The binder, a nanobody, covers a mostly β-strand surface of the ATP synthase epsilon chain from Chloroflexota. Leucine, phenylalanine and valine side chains give this face a hydrophobic patch, alongside charged residues and a loop of threonines and glutamates.

Target sequence: MKKLLIRAHQWQKPHSFKGGTVKLEVVTTEETVFSDDVDIVIAPGAEGQLGILPRHASLLTALNSGDVVVRKDGQESVITINGGFLEVAGDHVRILANSNQ

Starting binder sequence: DVQLVESGGGLVQAGGSLRLSCAASGFTFSFLPMYWGRQAPGKGREWVSGISGDGSSTYYADSVKGRFTISRDNAKNTLYLQMNNLKPEDTALYYCARNPPSFSGPPYWGQGTQVTVSS

Co-folded model of the target and the binder:
């Protein structure tokens, strides 16, 4: 059974990002591995790095293997994926990830 | 009740083609992105392909690009996967999937249809 690797670290408290949040869920084929309201999602899109902010237009795209970087309230979390898809609808972002292997 | 029923699998020689279907019921099919996943023997399930609600955008895992084509018929609530130039490594149980309506929780999966590619 494979699990996504999630790393997090805390930075000095920067000023909060203004302009709202997006609901991010990172799921594998079997389980949810991250679910929270976040300020920005940075993902390894197949055609280049993607930054998803609140009120992003609808999007469905493939993701390369790599790191999804999530920022919330001065904290940064890193979720390593082995490819997948990213879906944006309204202020909701779902990453459909393959696990590492 | 949400139901996803896959069909069209079978035994095929390498280089052959199959067309999978996924009949959907119990939800408004035409508004939702739909996905194909597969699970090869002894391996975890992986995402294969995705398509937007109106069918205007399609995406593929690298391992199937150029060989597989996802499509949908919103009038018939049916998702398709045309698989060409099949390889033994494509042998798997193939599932269609959708996200839950609230964007919360695991995907909804069908029961799957078996594709076996012989060398």
């Amino acid at each position: 059974m494979k699990k996504l690797l999630i790393r997090a670290h805390q930075w000095q408290k920067p000023h909060s990002f203004k302009g709202g949040t997006v609901k991010l869920e990172v799921v594998t084929t079997e389980e949810t591995v991250f679910s929270d309201d976040v300020d920005i999602v940075i993902a390894p899109g197949a055609e280049g790095q993607l930054g998803i902010l609140p009120r992003h237009a609808s999007l469905l795209t493939a993701l390369n293997s790599g790191d999804v970087v999530v920022r919330k309230d001065g904290q940064e979390s890193v979720i390593t994926i082995n490819g997948g898809f990213l879906e944006v609808a309204g202020d909701h972002v779902r990453i459909l990830a393959n696990s590492n292997q | 009740d949400v139901q996803l029923v896959e069909s069209g699998g079978g035994l095929v020689q390498a280089g052959g083609s199959l067309r999978l279907s996924c009949a959907a019921s119990g939800f408004t099919f035409s508004f939702l992105p739909m996905y194909w996943g597969r699970q090869a023997p002894g391996k975890g399930r992986e995402w294969v392909s995705g398509i937007s609600g109106d069918g205007s955008s399609t995406y593929y895992a690298d391992s199937v690009k150029g060989r597989f084509t996802i499509s949908r018929d919103n009038a018939k609530n049916t998702l398709y996967l045309q698989m060409n130039n099949l390889k033994p490594e494509d042998t798997a149980l193939y599932y269609c999937a959708r996200n839950p309506p609230s964007f919360s929780g695991p995907p909804y999966w069908g029961q799957g249809t078996q594709v076996t590619v012989s060398s």

Residues are numbered sequentially along each chain, not by an antibody scheme. On the target, the patch includes Val27, Leu60, Phe85 and Leu96, the charged residues include Glu25, Glu87 and Arg94, and the loop runs from Thr28 to Thr32. All structures and outcomes here are computed, with nothing measured in the lab. Each variant is built on the best design so far, called the working design, and compared with it.

## Variant 1: S52F/G105I

Checked in silico, S52F/G105I looks like a major downgrade. In the starting binder, Ser52 in CDR2 grazes target Leu60, and the backbone of Gly105 in CDR3 hydrogen-bonds to target Arg94. The variant cannot be placed reliably on the target. Either larger side chain may crowd the interface, but their effects cannot be separated, and neither is kept.

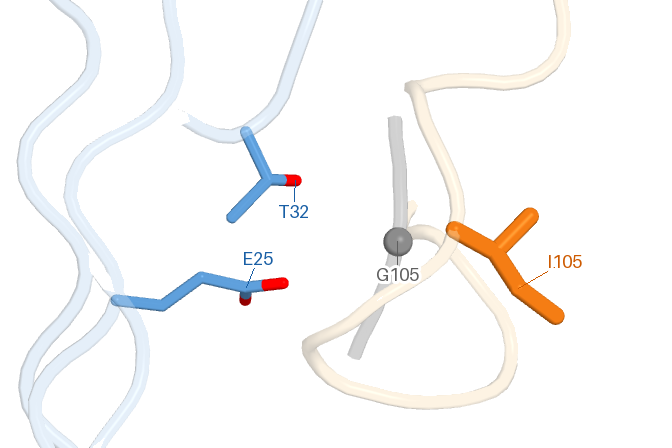
G105I near target Glu25 and Thr32, with the old side chain in gray, the new one in orange and target residues in blue. The close-ups each come from a single predicted structure, whose polar contacts are dashed; some don't hold up in repeat predictions, and the text doesn't count them.

## Variant 2: Y35N/G50M

The Y35N/G50M form is predicted to grip the target far less tightly. Binder Tyr35 in CDR1 lies against target Leu60, Phe85 and Leu96 and hydrogen-bonds to Glu87, while binder Gly50 in CDR2 skims the same patch. No dependable pose emerges after the change. Asparagine may leave the patch uncovered, or methionine may not fit where glycine sits. The starting design stays.

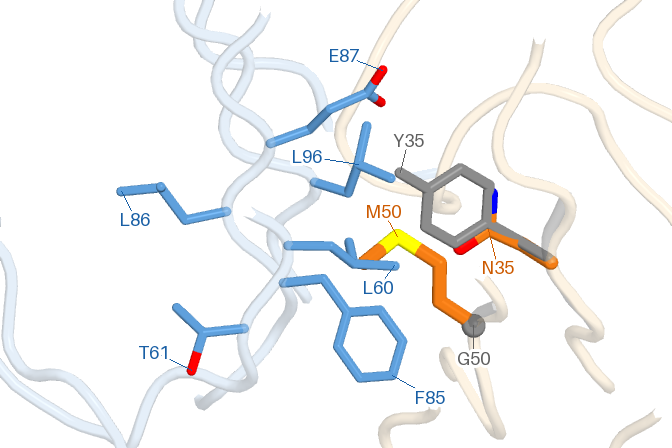
Y35N/G50M laid onto the earlier design's pose, near target Leu60, Phe85, Glu87 and Leu96.

## Variant 3: N99L/P106G

The N99L/P106G variant is expected to bind more tightly than the working design. In CDR3, Asn99 hydrogen-bonds to target Glu87 and Arg94. Leucine gives up those bonds, stays against Arg94 and reaches target Leu96, plausibly extending the hydrophobic contact.

Binder Gly106 touches the target loop only lightly, as the proline does. However, its neighbour Gly105 gains a backbone-to-backbone hydrogen bond with target Thr32, and binder Pro107 settles against target Glu30, while binder Phe103 loses its packing with target His92 and Arg94. Glycine's flexibility may let CDR3 reseat, though either mutation could account for the gain. Both are carried forward.

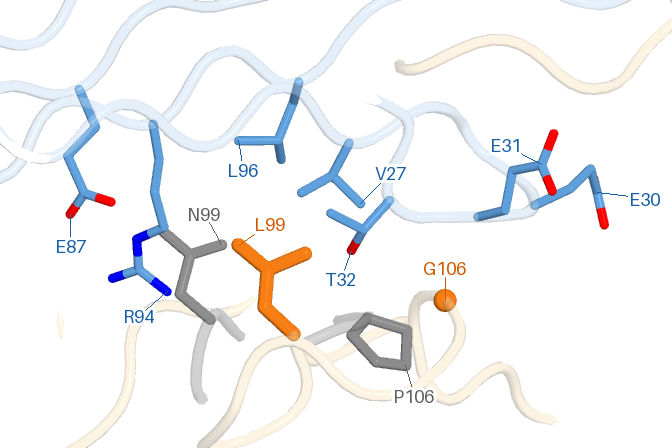
N99L/P106G with target Glu30, Thr32, Glu87, Arg94 and Leu96.

## Variant 4: P33G/Y35R

Here is what P33G/Y35R does to this binder: it sharply lowers predicted affinity. In the working design's CDR1, Pro33 brushes target Glu87 and Tyr35 rests on target Leu96. The variant has no reliable bound pose. Arginine could in principle pair with Glu87, but its charge may suit the hydrophobic patch poorly, and glycine may loosen CDR1. Both are dropped.

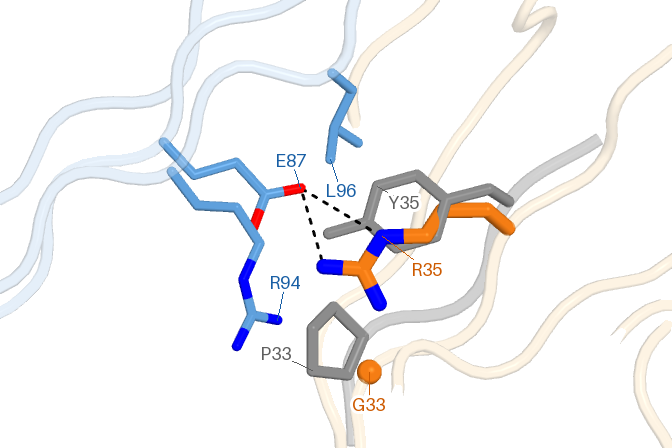
P33G/Y35R near target Glu87, Arg94 and Leu96.

## Variant 5: Y59E

Given Y59E, binding is expected to improve. Binder Tyr59 in CDR2 hydrogen-bonds to the backbone of target Leu60 and lies against Leu60, Thr61 and Phe85. Glutamate loses the bond, keeps the packing and adds target Ala62. Elsewhere, binder Phe103 slips off target Glu25. No salt bridge appears, so the contacts do not clearly explain the gain. Y59E joins the working design.

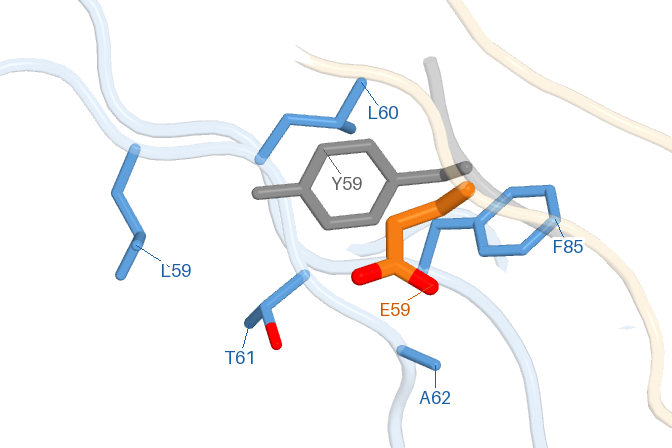
Y59E against target Leu60, Thr61, Ala62 and Phe85.

## Variant 6: P101E

Swapped into the working design, P101E leaves predicted binding about the same. Pro101 in CDR3 only skims target Glu25 and Arg94. The glutamate hydrogen-bonds to Arg94 through its backbone, with no charge pair, while binder Tyr35 loses its bond to target Glu87. These changes may offset each other. The mutation is not adopted here.

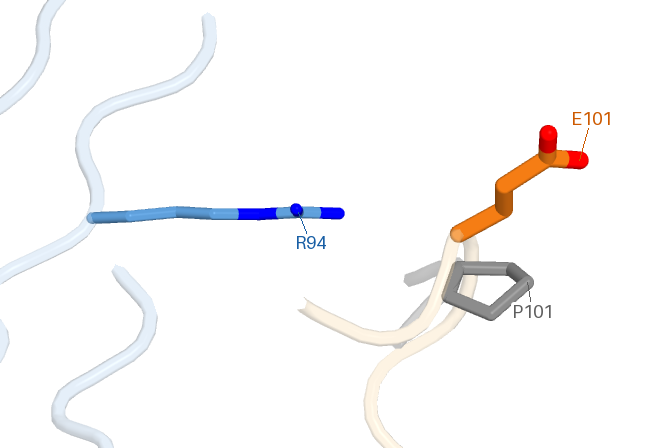
P101E beside target Arg94.

## Variant 7: P100A

Checked computationally, P100A looks like a wash. Proline and alanine at this CDR3 position both hydrogen-bond to target Arg94 through the backbone, which may be why the side chain matters little. Binder Phe103 regains target Glu25, while binder Pro107 loses its packing with target Val27 and Glu30. The working design keeps Pro100.

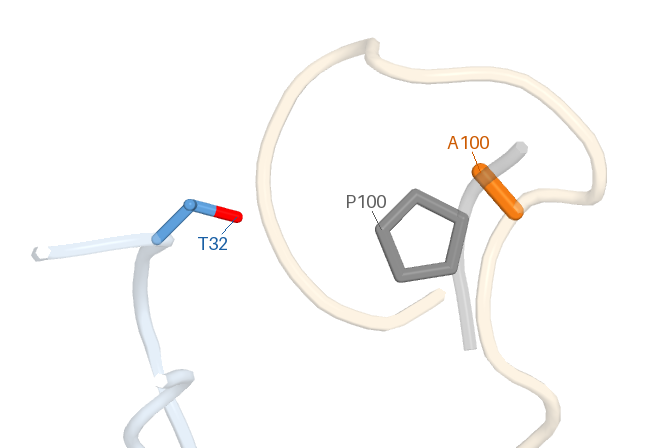
P100A with target Thr32.

## Variant 8: P33A/Y35F/T58A/P101E

The P33A/Y35F/T58A/P101E form grips the target more tightly, as modelled. Lacking tyrosine's hydroxyl, binder Phe35 loses the hydrogen bond to target Glu87, but it keeps target Phe85 and Leu96 and adds Leu60. Binder Ala33 only grazes Glu87, where proline packs against it. Binder Ala58 in CDR2 and Glu101 in CDR3 make no lasting contact, and the residues they replace make only faint ones.

A plain aromatic ring on a hydrophobic patch is a reasonable explanation, but no variant isolates it, and P101E alone is about neutral. All four are carried forward.

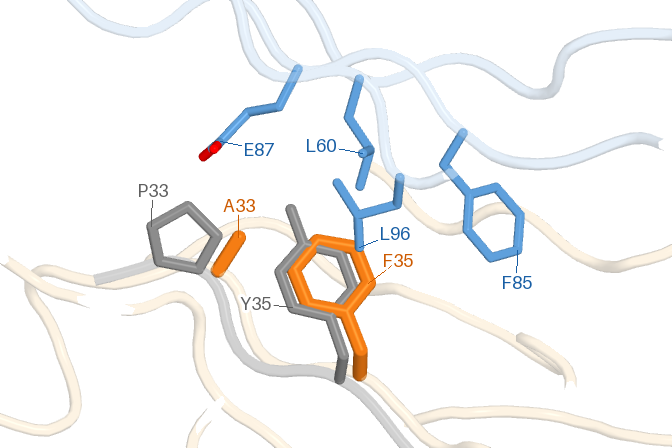
P33A/Y35F with target Leu60, Phe85, Glu87 and Leu96.

## Variant 9: S57W/G105L

The S57W/G105L variant is expected to bind far less tightly than the working design. Trp57 in CDR2 touches target Leu60 as faintly as serine does. Binder Leu105 still hydrogen-bonds to target Thr32 through its backbone, and binder Glu59 loses target Ala62. These small shifts hardly explain so large a drop, though replacing glycine could strain CDR3. Neither mutation is kept.

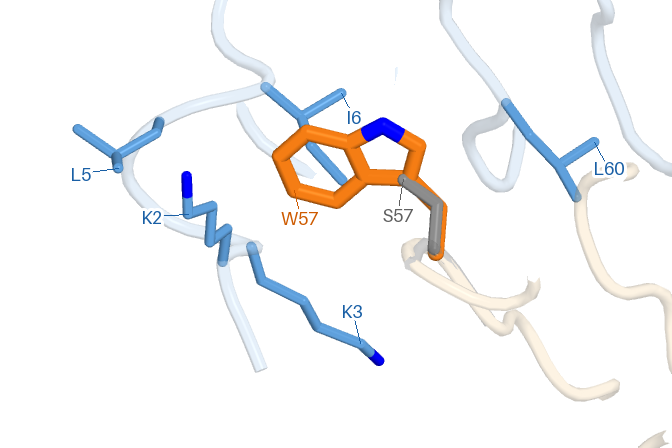
S57W near target Lys2, Lys3, Leu5, Ile6 and Leu60.

## Variant 10: G106S

What G106S does to this binder is leave its predicted affinity roughly unchanged. Binder Gly106 skims target Glu30, Glu31 and Thr32, and serine adds a hydrogen bond to the Glu30 backbone. A small polar side chain seems to fit, but the new bond may merely replace one with water. Gly106 stays.

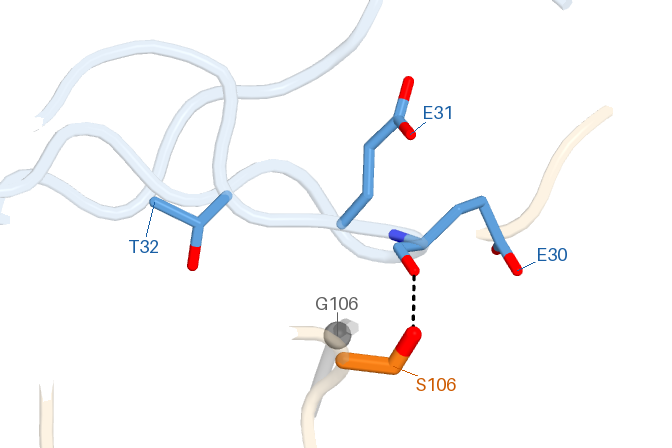
G106S beside target Glu30, Glu31 and Thr32.

## Variant 11: E59Y/G106P

Given E59Y/G106P, which restores two starting residues, binding is expected to be greatly diminished. Binder Tyr59 keeps glutamate's packing and regains the bond to the backbone of target Leu60. With Pro106 back in CDR3, binder Gly105 loses its backbone bond to target Thr32, and binder Pro107 leaves target Glu30. Binder Trp47 also loses target Thr28, while binder Phe103 returns to target Arg94.

This partly reverses the rearrangement in variant 3, suggesting that proline constrains CDR3, but its share of the loss is unknown. The working design is unchanged.

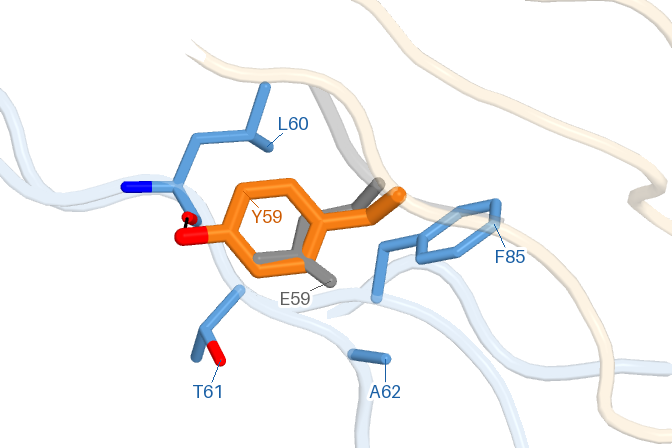
E59Y with target Leu60, Thr61, Ala62 and Phe85.

## Variant 12: L99W/G105Y

Swapped into the working design, L99W/G105Y severely impairs predicted binding. Binder Trp99 keeps leucine's contacts with target Arg94 and Leu96 and adds Val27. Binder Tyr105, however, loses the bond to target Thr32 and finds no stable partner. Binder Pro107 comes off target Val27 and Thr29, and binder Trp47 off target Thr28. Bulk at either mutated position may pry the binder from the target loop. Both are discarded.

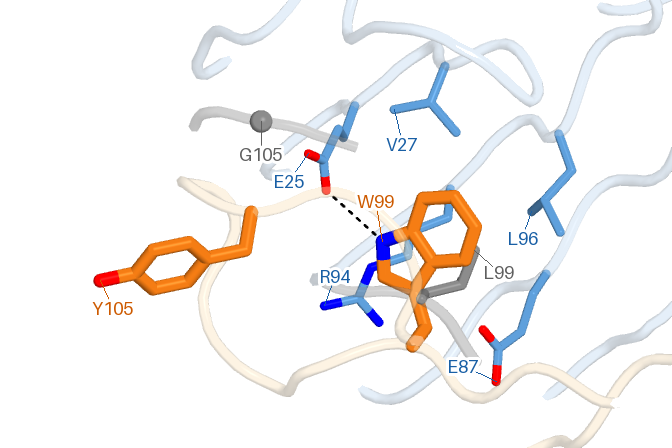
L99W/G105Y with target Glu25, Val27, Glu87, Arg94 and Leu96.

## Variant 13: E59F

In silico, E59F looks like a large downgrade. Binder Phe59 still lies against target Leu60, Thr61 and Ala62, but lacks glutamate's contact with target Phe85. A more hydrophobic side chain does not help here, despite the hydrophobic neighbours. Ring shape or loss of charge may be responsible. Glu59 is retained.

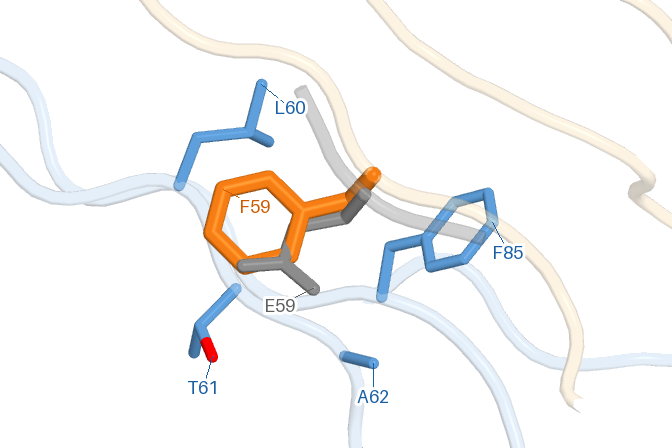
E59F with target Leu60, Thr61, Ala62 and Phe85.

## Variant 14: E59Y

The E59Y form is predicted to hold the target much less tightly. Binder Tyr59 gains the hydrogen bond to the backbone of target Leu60, keeps target Thr61 and Phe85, and loses Ala62. This mutation alone thus gives a large drop, so variant 11 need not depend on its proline.

No single lost contact explains every aromatic result here, since Phe85 is kept in this variant and Ala62 in the previous one. The preference may instead reflect glutamate's charge or slimmer, flexible shape. Glu59 stays.

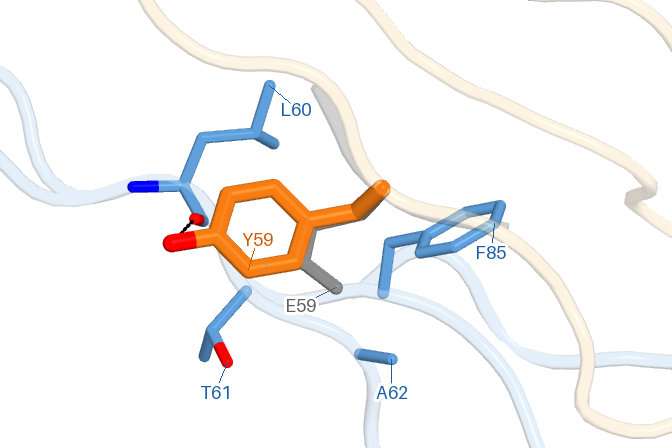
E59Y beside target Leu60, Thr61, Ala62 and Phe85.

## Variant 15: G50P/L99T

The G50P/L99T variant should, by prediction, bind less tightly than the working design. Binder Pro50 presses on target Leu60 and Phe85, which glycine only skims, but binder Phe35 loses both, and binder Glu59 loses target Ala62. The shorter Thr99 scarcely reaches leucine's partners, target Arg94 and Leu96.

New contacts from binder Ser57 to target Leu60 and binder Phe103 to target Thr32 do not compensate. Proline may displace Phe35, and threonine may leave a gap. Neither is kept.

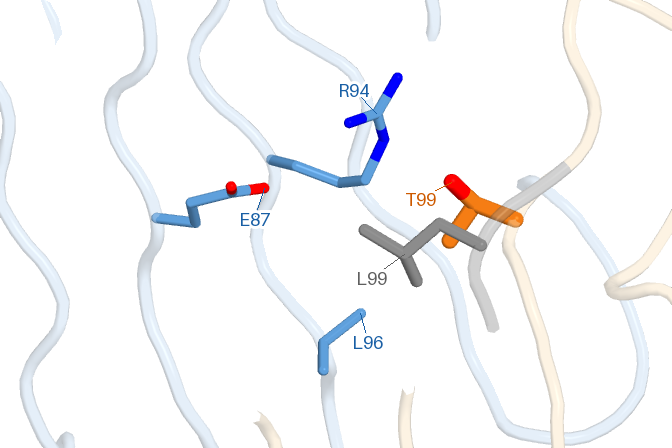
L99T with target Glu87, Arg94 and Leu96.

## Variant 16: L99M/P107T

Here is the effect of L99M/P107T: it lowers computed affinity. Binder Met99 meets target Arg94 and Leu96 just as leucine does. Pro107 in CDR3 rests on target Val27, Thr29 and Glu30, whereas threonine makes no lasting contact, and binder Gly105 loses its bond to target Thr32. The contacts point toward position 107, although that mutation is not tested alone. Both are dropped.

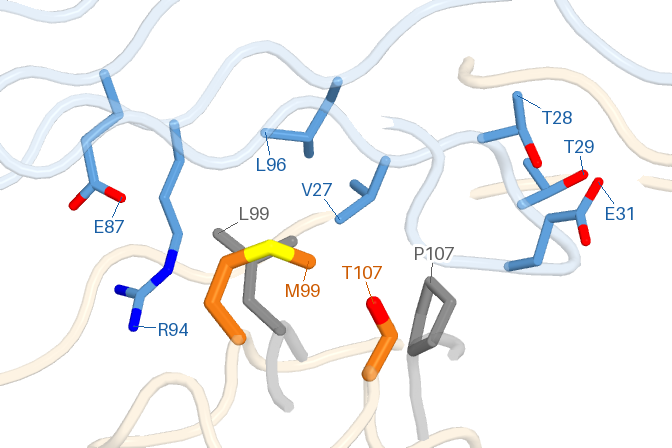
L99M/P107T with target Val27, Thr29, Arg94 and Leu96.

## Final design and target preferences

The best design overall is variant 8, which carries P33A/Y35F/T58A/Y59E/N99L/P101E/P106G relative to the start. It is predicted to bind far better than the starting design, and its interface is modelled with confidence.

Final binder sequence: DVQLVESGGGLVQAGGSLRLSCAASGFTFSFLAMFWGRQAPGKGREWVSGISGDGSSAEYADSVKGRFTISRDNAKNTLYLQMNNLKPEDTALYYCARLPESFSGGPYWGQGTQVTVSS

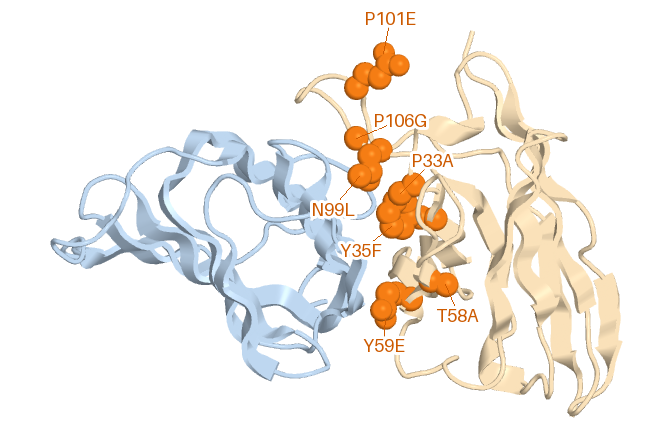
The final complex, with the target in pale blue, the binder in pale orange and side chains that differ from the start as orange spheres.

The predictions favor hydrophobic cover for the strand face: an aromatic ring at binder position 35 over target Leu60, Phe85 and Leu96, and a medium-sized nonpolar side chain such as leucine at binder position 99, against target Arg94 and Leu96. Both preferences come from combined mutations. The clearest single-position result is at binder position 59, where glutamate outperforms tyrosine and phenylalanine.

Along the target loop, the favored binder has Gly105 bonded to the backbone of target Thr32, glycine or serine at 106, and Pro107 against target Val27, Thr29 and Glu30. The binder's framework contributes too: Arg45 forms a salt bridge with target Glu30, Trp47 spans the loop and the patch, and Trp109 holds target Thr29. These residues are never varied, nor is binder Phe103, which lies on target Lys23 and Glu25.

The predictions argue against aromatic residues at binder position 59. Less certainly, because the mutations come in pairs, they disfavor bulk at 50 or 105, asparagine or arginine at 35, a short polar residue at 99, and replacing Pro107. Overall, they favor preserving the packing and the fit of the CDR3 backbone over adding side-chain hydrogen bonds.